Target, a bacterial MaoC-like domain-containing protein: MKEREYLEDYSIGETLVSPARTITETDFVNFAMITGDWHPVHINAEYAKSSPFGERIAHGMLTLTLGSALCMWMGPNTYAPKSFIGFVAMDGIRINIPTKIGDTIRWEGSVANVELKSKGRGIITYNCAIKNQRDETCLVYVHKMLVGARPDESTAN

Starting design, an 84-residue minibinder: GEEFERKKRNLGMIVMFMGLGPSYDPEEQIEIIRNISKEFSEDFLKVFVREMNELFAKGYDMQNLDEIIDIALSKALEYVKAKN

Here is the predicted structure of the unmutated complex.
Amino acid sequence: MKEREYLEDYSIGETLVSPARTITETDFVNFAMITGDWHPVHINAEYAKSSPFGERIAHGMLTLTLGSALCMWMGPNTYAPKSFIGFVAMDGIRINIPTKIGDTIRWEGSVANVELKSKGRGIITYNCAIKNQRDETCLVYVHKMLVGARPDESTAN
Amino acid sequence: GEEFERKKRNLGMIVMFMGLGPSYDPEEQIEIIRNISKEFSEDFLKVFVREMNELFAKGYDMQNLDEIIDIALSKALEYVKAKN
Repeated sequence: MKEREYLEDYSIGETLVSPARTITETDFVNFAMITGDWHPVHINAEYAKSSPFGERIAHGMLTLTLGSALCMWMGPNTYAPKSFIGFVAMDGIRINIPTKIGDTIRWEGSVANVELKSKGRGIITYNCAIKNQRDETCLVYVHKMLVGARPDESTAN
Repeated sequence: GEEFERKKRNLGMIVMFMGLGPSYDPEEQIEIIRNISKEFSEDFLKVFVREMNELFAKGYDMQNLDEIIDIALSKALEYVKAKN
């Protein structure tokens, strides 16, 4: 995986793929505990069996949270460059396919925009998808991050 | 009846847990419901989604979900029955 330092090291249309992880019953319980959302469709196997889903489904936000975090599994300075400054926004979250216990998910993304701003800073925009072991798109979103731009090498120092 | 209440529960859960609000295109709503439940015809889904979105446009929201599903399901079943 190629390490990146600055805004200009990213190209529109560039694609990235994270390592995968399996979603477990422990993940479901931990997420319910942290959020306080104990709806039985997530934690009661008999209840979920009679639901249209047929088994327990993840909280939608579990899929986003654990799925988006896989970007950090690609190694240092890959998804975000060394000059990373901060999170700007996460937009357009849509859930298409529920995540179930035993599903293996990965993050896939493409650089949608690279925009130089002011004061040597810019915005990288990613179109992001969380996919499962059947290559189905479970969840999509857009992530914008603020990063440093390459310093001007010209003479004016 | 019993079958109506089962369908109402199932559609209500799909709408709620997949977040099928007015920001979705109707075609997306139909596809998501179809992928989760195979019991509904194309004609049923078109009417159900249309009626649901009309209620959203009138100011109904997720606090009214039970009523939204009841009305939309009733109208979709009437349509399919009348077409037969």

The site on the target combines helical residues (Val41, His42, Tyr47, Ser50) with loop residues (His39, Ser51, Pro52, Phe53, Ile57 and Arg94 to Pro98). The starting binder meets it with Asn10, Met13, Ile14, Phe17 and Met18 from helix 1, Tyr24 from the following loop, and Glu28 and Ile36 from helix 2. Below, residues numbered up to 36 are the binder's, and higher numbers are the target's. All structures and binding effects here are computed predictions, not laboratory measurements.

The first design combines R9T, I14F and M18F in helix 1, and predicted binding is far weaker. Originally, Arg9 grazes the target's Tyr47 and Ser50, Ile14 rests on Pro52, and Met18 lies against Phe53 and Ile95 to Pro98. The variant cannot be placed reliably. Rigid rings may crowd the interface, but no single mutation can be blamed.

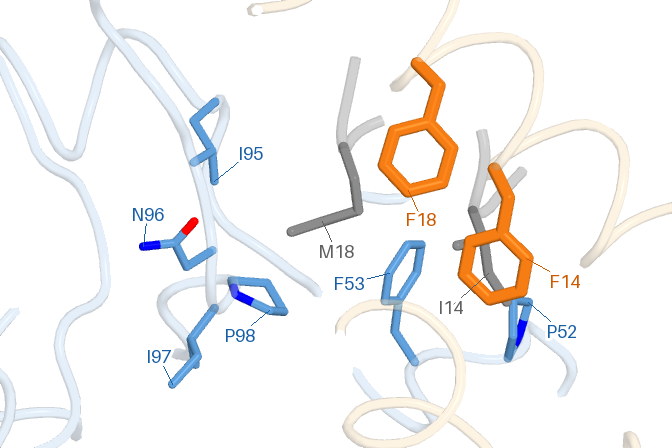
M18F and I14F overlaid on the earlier pose near Pro52, Phe53 and Ile95 to Pro98, with old side chains gray, new ones orange and target residues blue. Throughout, dashed lines are the polar contacts of just the one model drawn; a bond that most other predictions lack is treated as absent in the text.

With N10M and M18T, the design ranks far below the start. Asn10 had touched the target's Pro52, but no dependable pose remains. Threonine is short and branched, and probably cannot span the surface that Met18 covers, though N10M may also contribute.

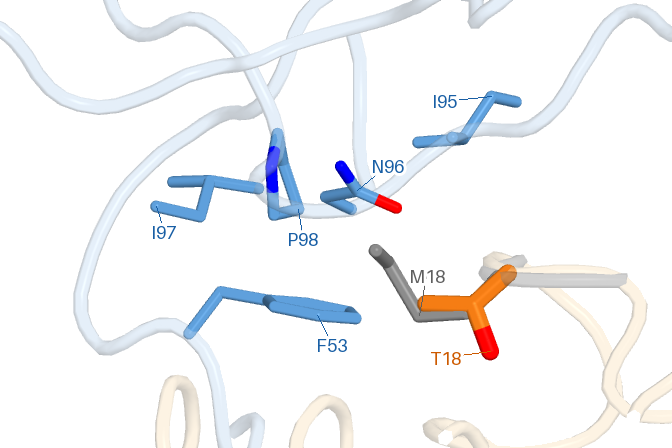
M18T beside the target's Phe53 and Ile95 to Pro98.

I14A alone causes a large decrease in predicted affinity, and the binder's position becomes uncertain. Ile14's contact with the target's Pro52 looks modest, yet a methyl group apparently supplies too little nonpolar surface to replace it.

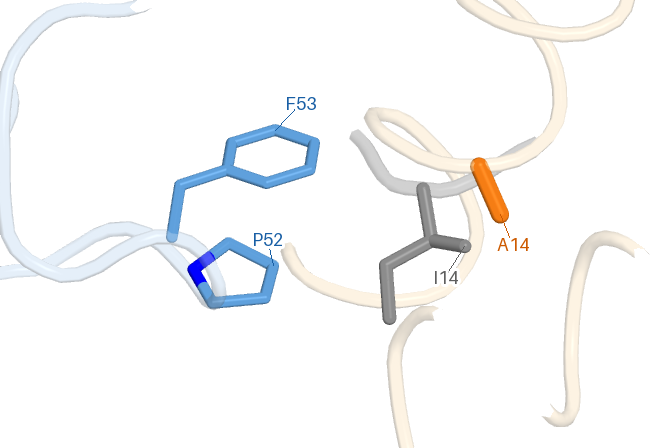
I14A near the target's Pro52 and Phe53.

F17W is predicted to be harmful. Tryptophan meets the same target residues as Phe17 (His39, Val41, His42, Phe53 and Ile57), but the binder's Met13 loses contact with Val41. The larger ring may disturb its neighbor's fit.

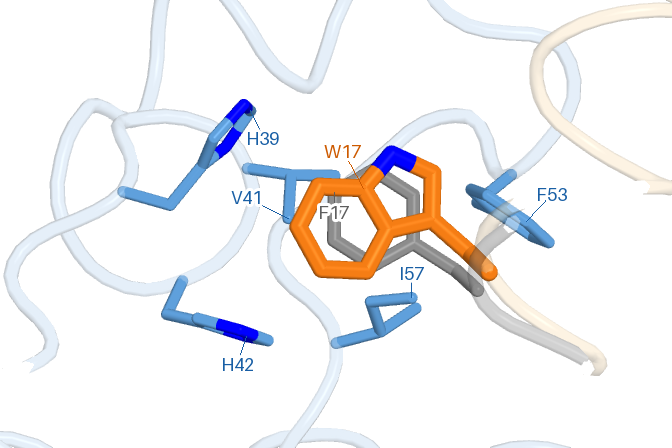
F17W among the target's His39, Val41, His42, Phe53 and Ile57.

I32V, in helix 2, increases predicted affinity and becomes the current lead. Both side chains only brush the target's Ile95 and Asn96, but the binder's Ile36 now reaches Pro98. Removing a methyl group may let the helix settle more snugly.

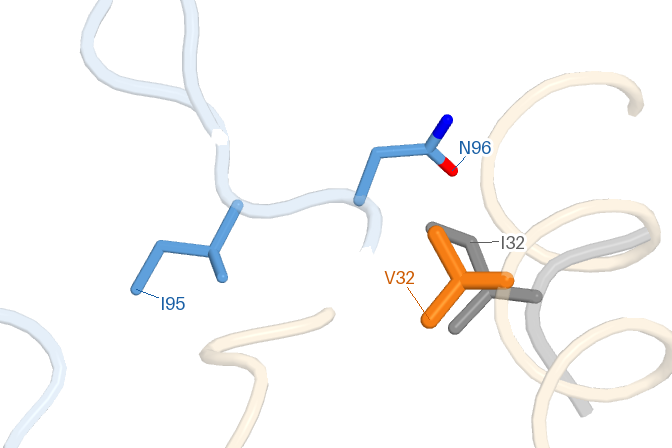
I32V next to the target's Ile95 and Asn96.

Adding E31D and V32T gives a design expected to be a weaker binder. Position 31 has no lasting target contact with either acid, while Thr32 keeps a faint touch on Asn96 and loses Ile95. A hydroxyl may suit this spot less than a methyl, and both new residues favor helices less than those they replace.

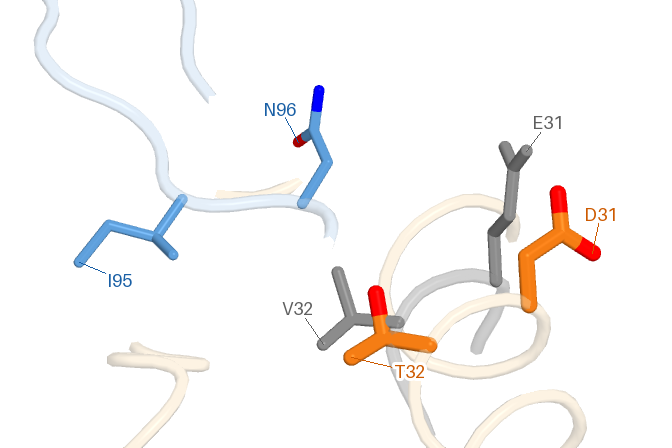
V32T and E31D, with the target's Ile95 and Asn96.

S23N, in the loop, leaves predicted binding about the same. Ser23's backbone hydrogen bond to the target's Arg94 gives way to glancing contacts with Ile93 and Arg94. The current lead keeps serine.

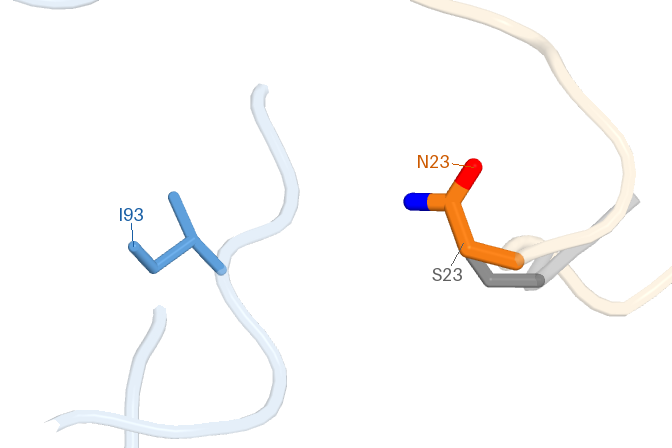
S23N near the target's Ile93.

The pair K7L and N10D ranks higher and joins I32V in the current lead. Position 7 stays clear of the target, and Asp10 touches Pro52 as asparagine did. In helix 2, Asn35 gains a hydrogen bond to the backbone of the target's Asn96. The effect may be indirect, since the mutated residues' own contacts do not explain it.

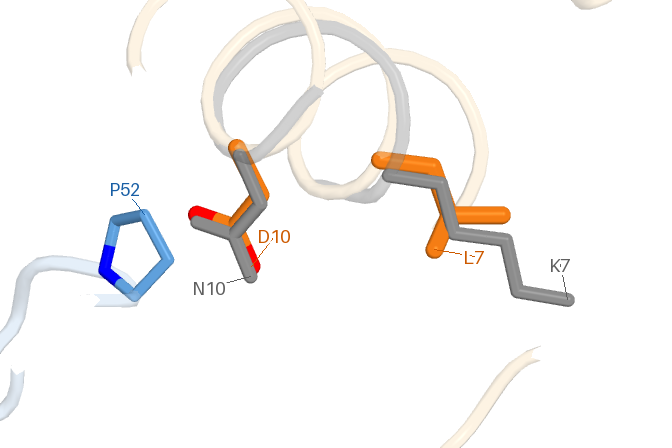
N10D and K7L, with the target's Pro52.

Predicted binding is stronger with S23N, Y24R and I36V, and all three are carried forward. Arg24 preserves tyrosine's contact with the target's Arg94 and its hydrogen bond to the Ile95 backbone, and adds a hydrogen bond to Asn96. That bond may offset the nearness of two positive charges, although the mutation is not isolated. Asn23 keeps the backbone bond to Arg94 but loses a further one that serine makes in the preceding lead. Val36, like isoleucine, sits against Pro52 and Phe53.

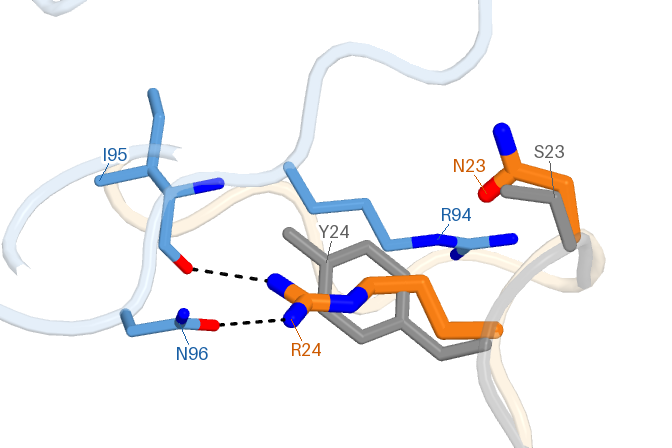
Y24R and S23N beside the target's Arg94, Ile95 and Asn96.

M18N sharply decreases predicted affinity, leaving no trustworthy pose. A short, polar amide replaces a flexible, nonpolar chain lying against the target's Phe53, Ile95, Ile97 and Pro98. Made alone, this mutation is direct evidence that the position matters, probably for its reach and hydrophobicity.

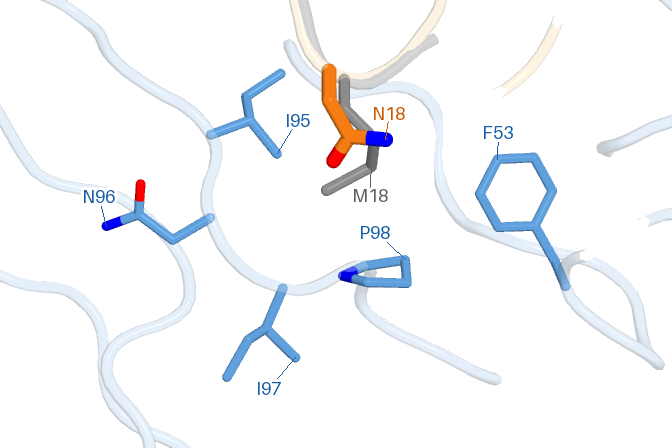
M18N overlaid on the earlier pose, against the target's Phe53 and Ile95 to Pro98.

A design carrying D10W, N23Y and R24W ranks far lower. Trp10 spreads from the target's Pro52 onto Ser50 and Ser51, but Tyr23 loses the backbone bond to Arg94. Trp24 still touches Arg94, without the bonds to Ile95 and Asn96. Added aromatic surface and relief of the charge repulsion apparently do not repay the lost hydrogen bonds.

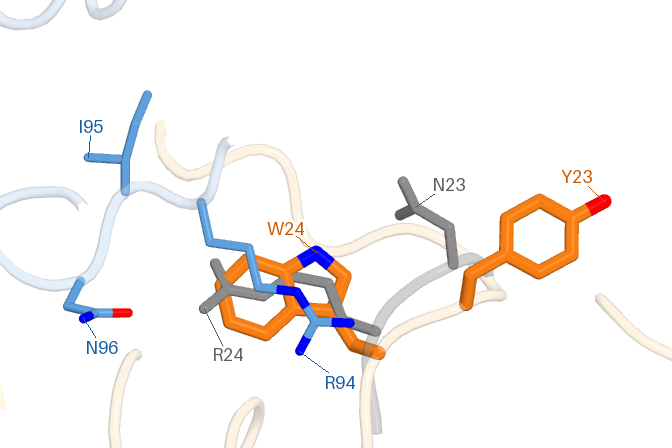
R24W and N23Y near the target's Arg94, Ile95 and Asn96.

Together, F17Y and N35R weaken predicted binding. Tyr17 retains phenylalanine's contacts and adds a hydrogen bond to the target's His39, while Arg35 stays against Ile97 but loses the bond to the Asn96 backbone. Elsewhere, Arg9's bond to the Ser50 backbone, Met13's contact with Phe53 and Asn23's bond to Arg94 all disappear, suggesting a wider shift in fit.

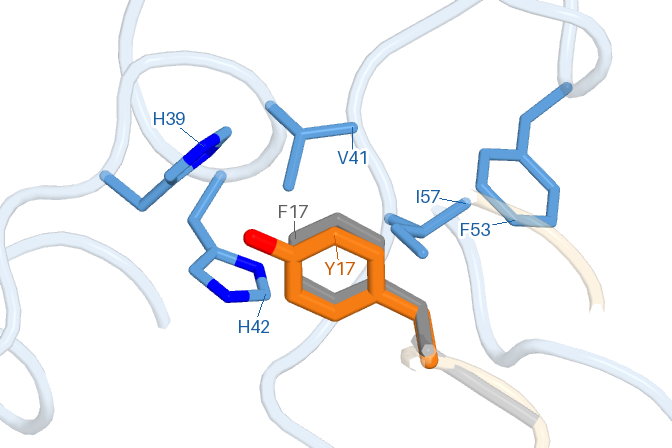
F17Y with the target's His39, Val41, His42, Phe53 and Ile57.

M13R is predicted to be harmful. Met13 covers the target's Val41, Tyr47, Ser51, Pro52 and Phe53, whereas arginine touches Pro52 and hydrogen bonds to Tyr47. Val32 moves against Asn96 and Arg24's charge is no longer close to Arg94, but the Arg9 and Asn23 hydrogen bonds are lost. A charged tip seems a poor trade for broad nonpolar coverage.

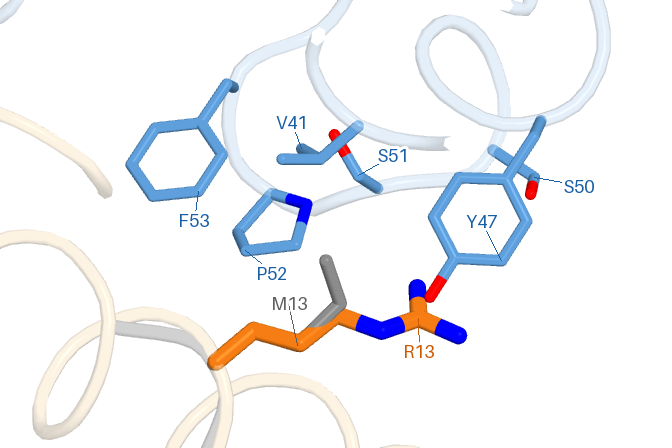
M13R facing the target's Val41, Tyr47 and Ser50 to Phe53.

Combining F17W with V32S is expected to make a much weaker binder. Both positions keep their target neighbors and Val36 gains Pro98, but Met13 leaves Phe53 and Asn23 loses its bond to Arg94. As before, tryptophan comes with a lost Met13 contact, and the small, polar serine may add to the cost.

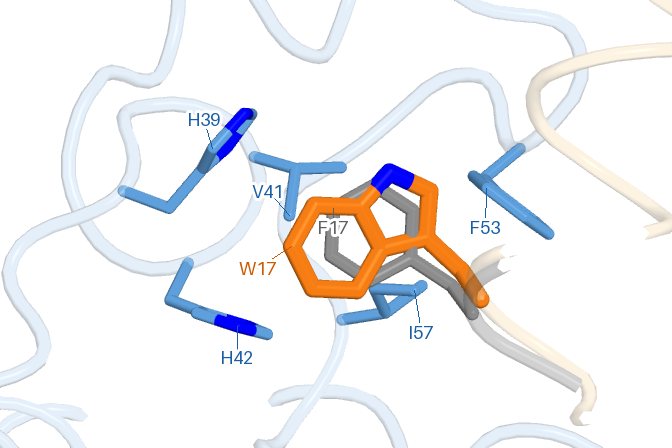
F17W surrounded by the target's His39, Val41, His42, Phe53 and Ile57.

Predicted affinity falls steeply with D10M and F17Y. Met10 simply keeps the contact with the target's Pro52. Tyr17 again bonds to His39 but now loses His42, while Met13 loses Phe53 and Asn35 its bond to Asn96. Tyrosine's hydroxyl may be hard to accommodate, though neither design containing it isolates the effect.

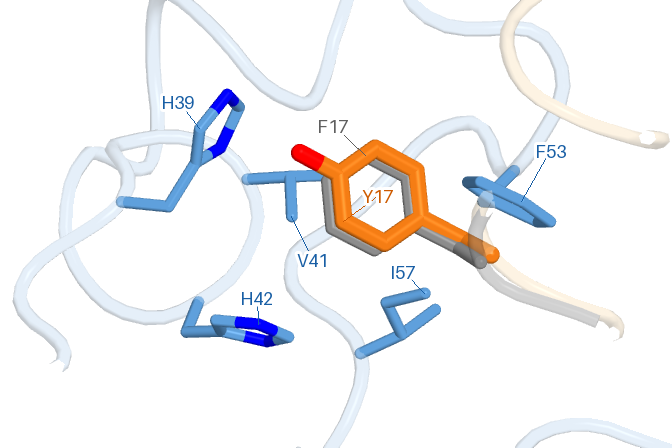
F17Y near the target's His39, Val41, His42, Phe53 and Ile57.

D10A, M18F and R24S together rank far lower, with no reliable placement on the target. They shorten the side chain against Pro52, stiffen the one against Phe53 and Ile95 to Pro98, and remove the arginine that bonds to Ile95 and Asn96. The result fits a preference for Met18, but any of the three could contribute.

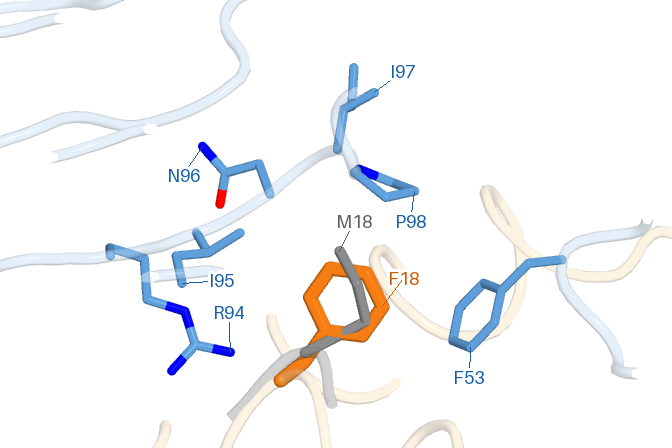
M18F beside the target's Phe53 and Arg94 to Pro98.

With D10N, N23D and V32I, predicted binding is weaker. Asn10 still meets the target's Pro52, and Asp23 only skims Arg94, losing the backbone bond without forming a salt bridge. Ile32 presses against Asn96, while Asn35 loses both Asn96 and Ile97. Extra bulk at position 32 may displace Asn35, consistent with the earlier gain from I32V.

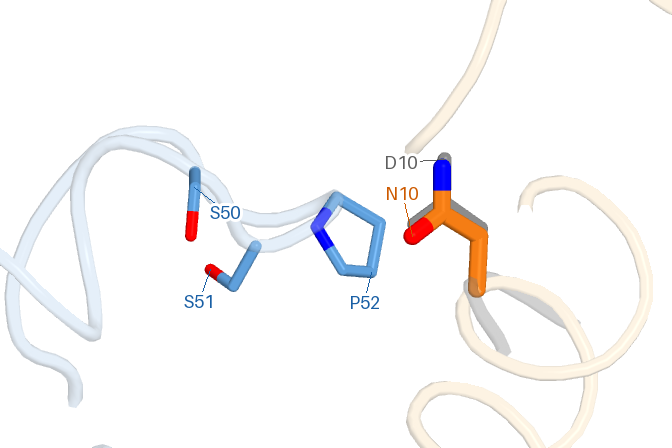
D10N next to the target's Ser50, Ser51 and Pro52.

The best design overall carries K7L, N10D, S23N, Y24R, I32V and I36V. It ranks far above the start, and its interface is predicted with confidence.

Final design: GEEFERLKRDLGMIVMFMGLGPNRDPEEQIEVIRNVSKEFSEDFLKVFVREMNELFAKGYDMQNLDEIIDIALSKALEYVKAKN

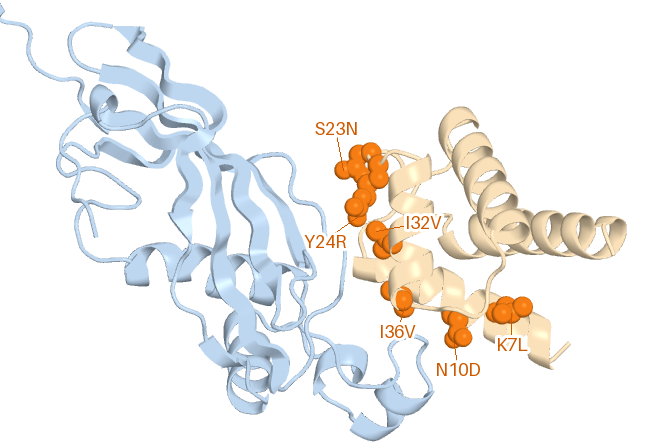
The final complex, with the target pale blue, the binder pale orange and side chains that differ from the start as orange spheres.

The predictions favor a well-fitted nonpolar face on helix 1: Met13 across the target's Val41, Tyr47 and Ser51 to Phe53, Ile14 on Pro52, Phe17 among His39, Val41, His42, Phe53 and Ile57, and Met18 against Phe53 and Ile95 to Pro98. Single mutations argue against a charge at 13, a very small residue at 14, a larger ring at 17 and a short polar group at 18. In helix 2, a compact nonpolar valine is favored at 32, and valine also fits at 36.

Around this core, the best model has polar groups that reach the target's backbone: Arg9 to Ser50, Arg24 to Ile95 and Asn35 to Asn96. Arg24 also bonds to Asn96, and the target's Arg94 is held by Asn23's backbone and a salt bridge from Glu28. Asp10 sits by Pro52, though its benefit cannot be separated from that of Leu7. The predictions favor preserving this network, and avoiding bulky aromatics or new hydrogen bonds that come at the expense of existing contacts.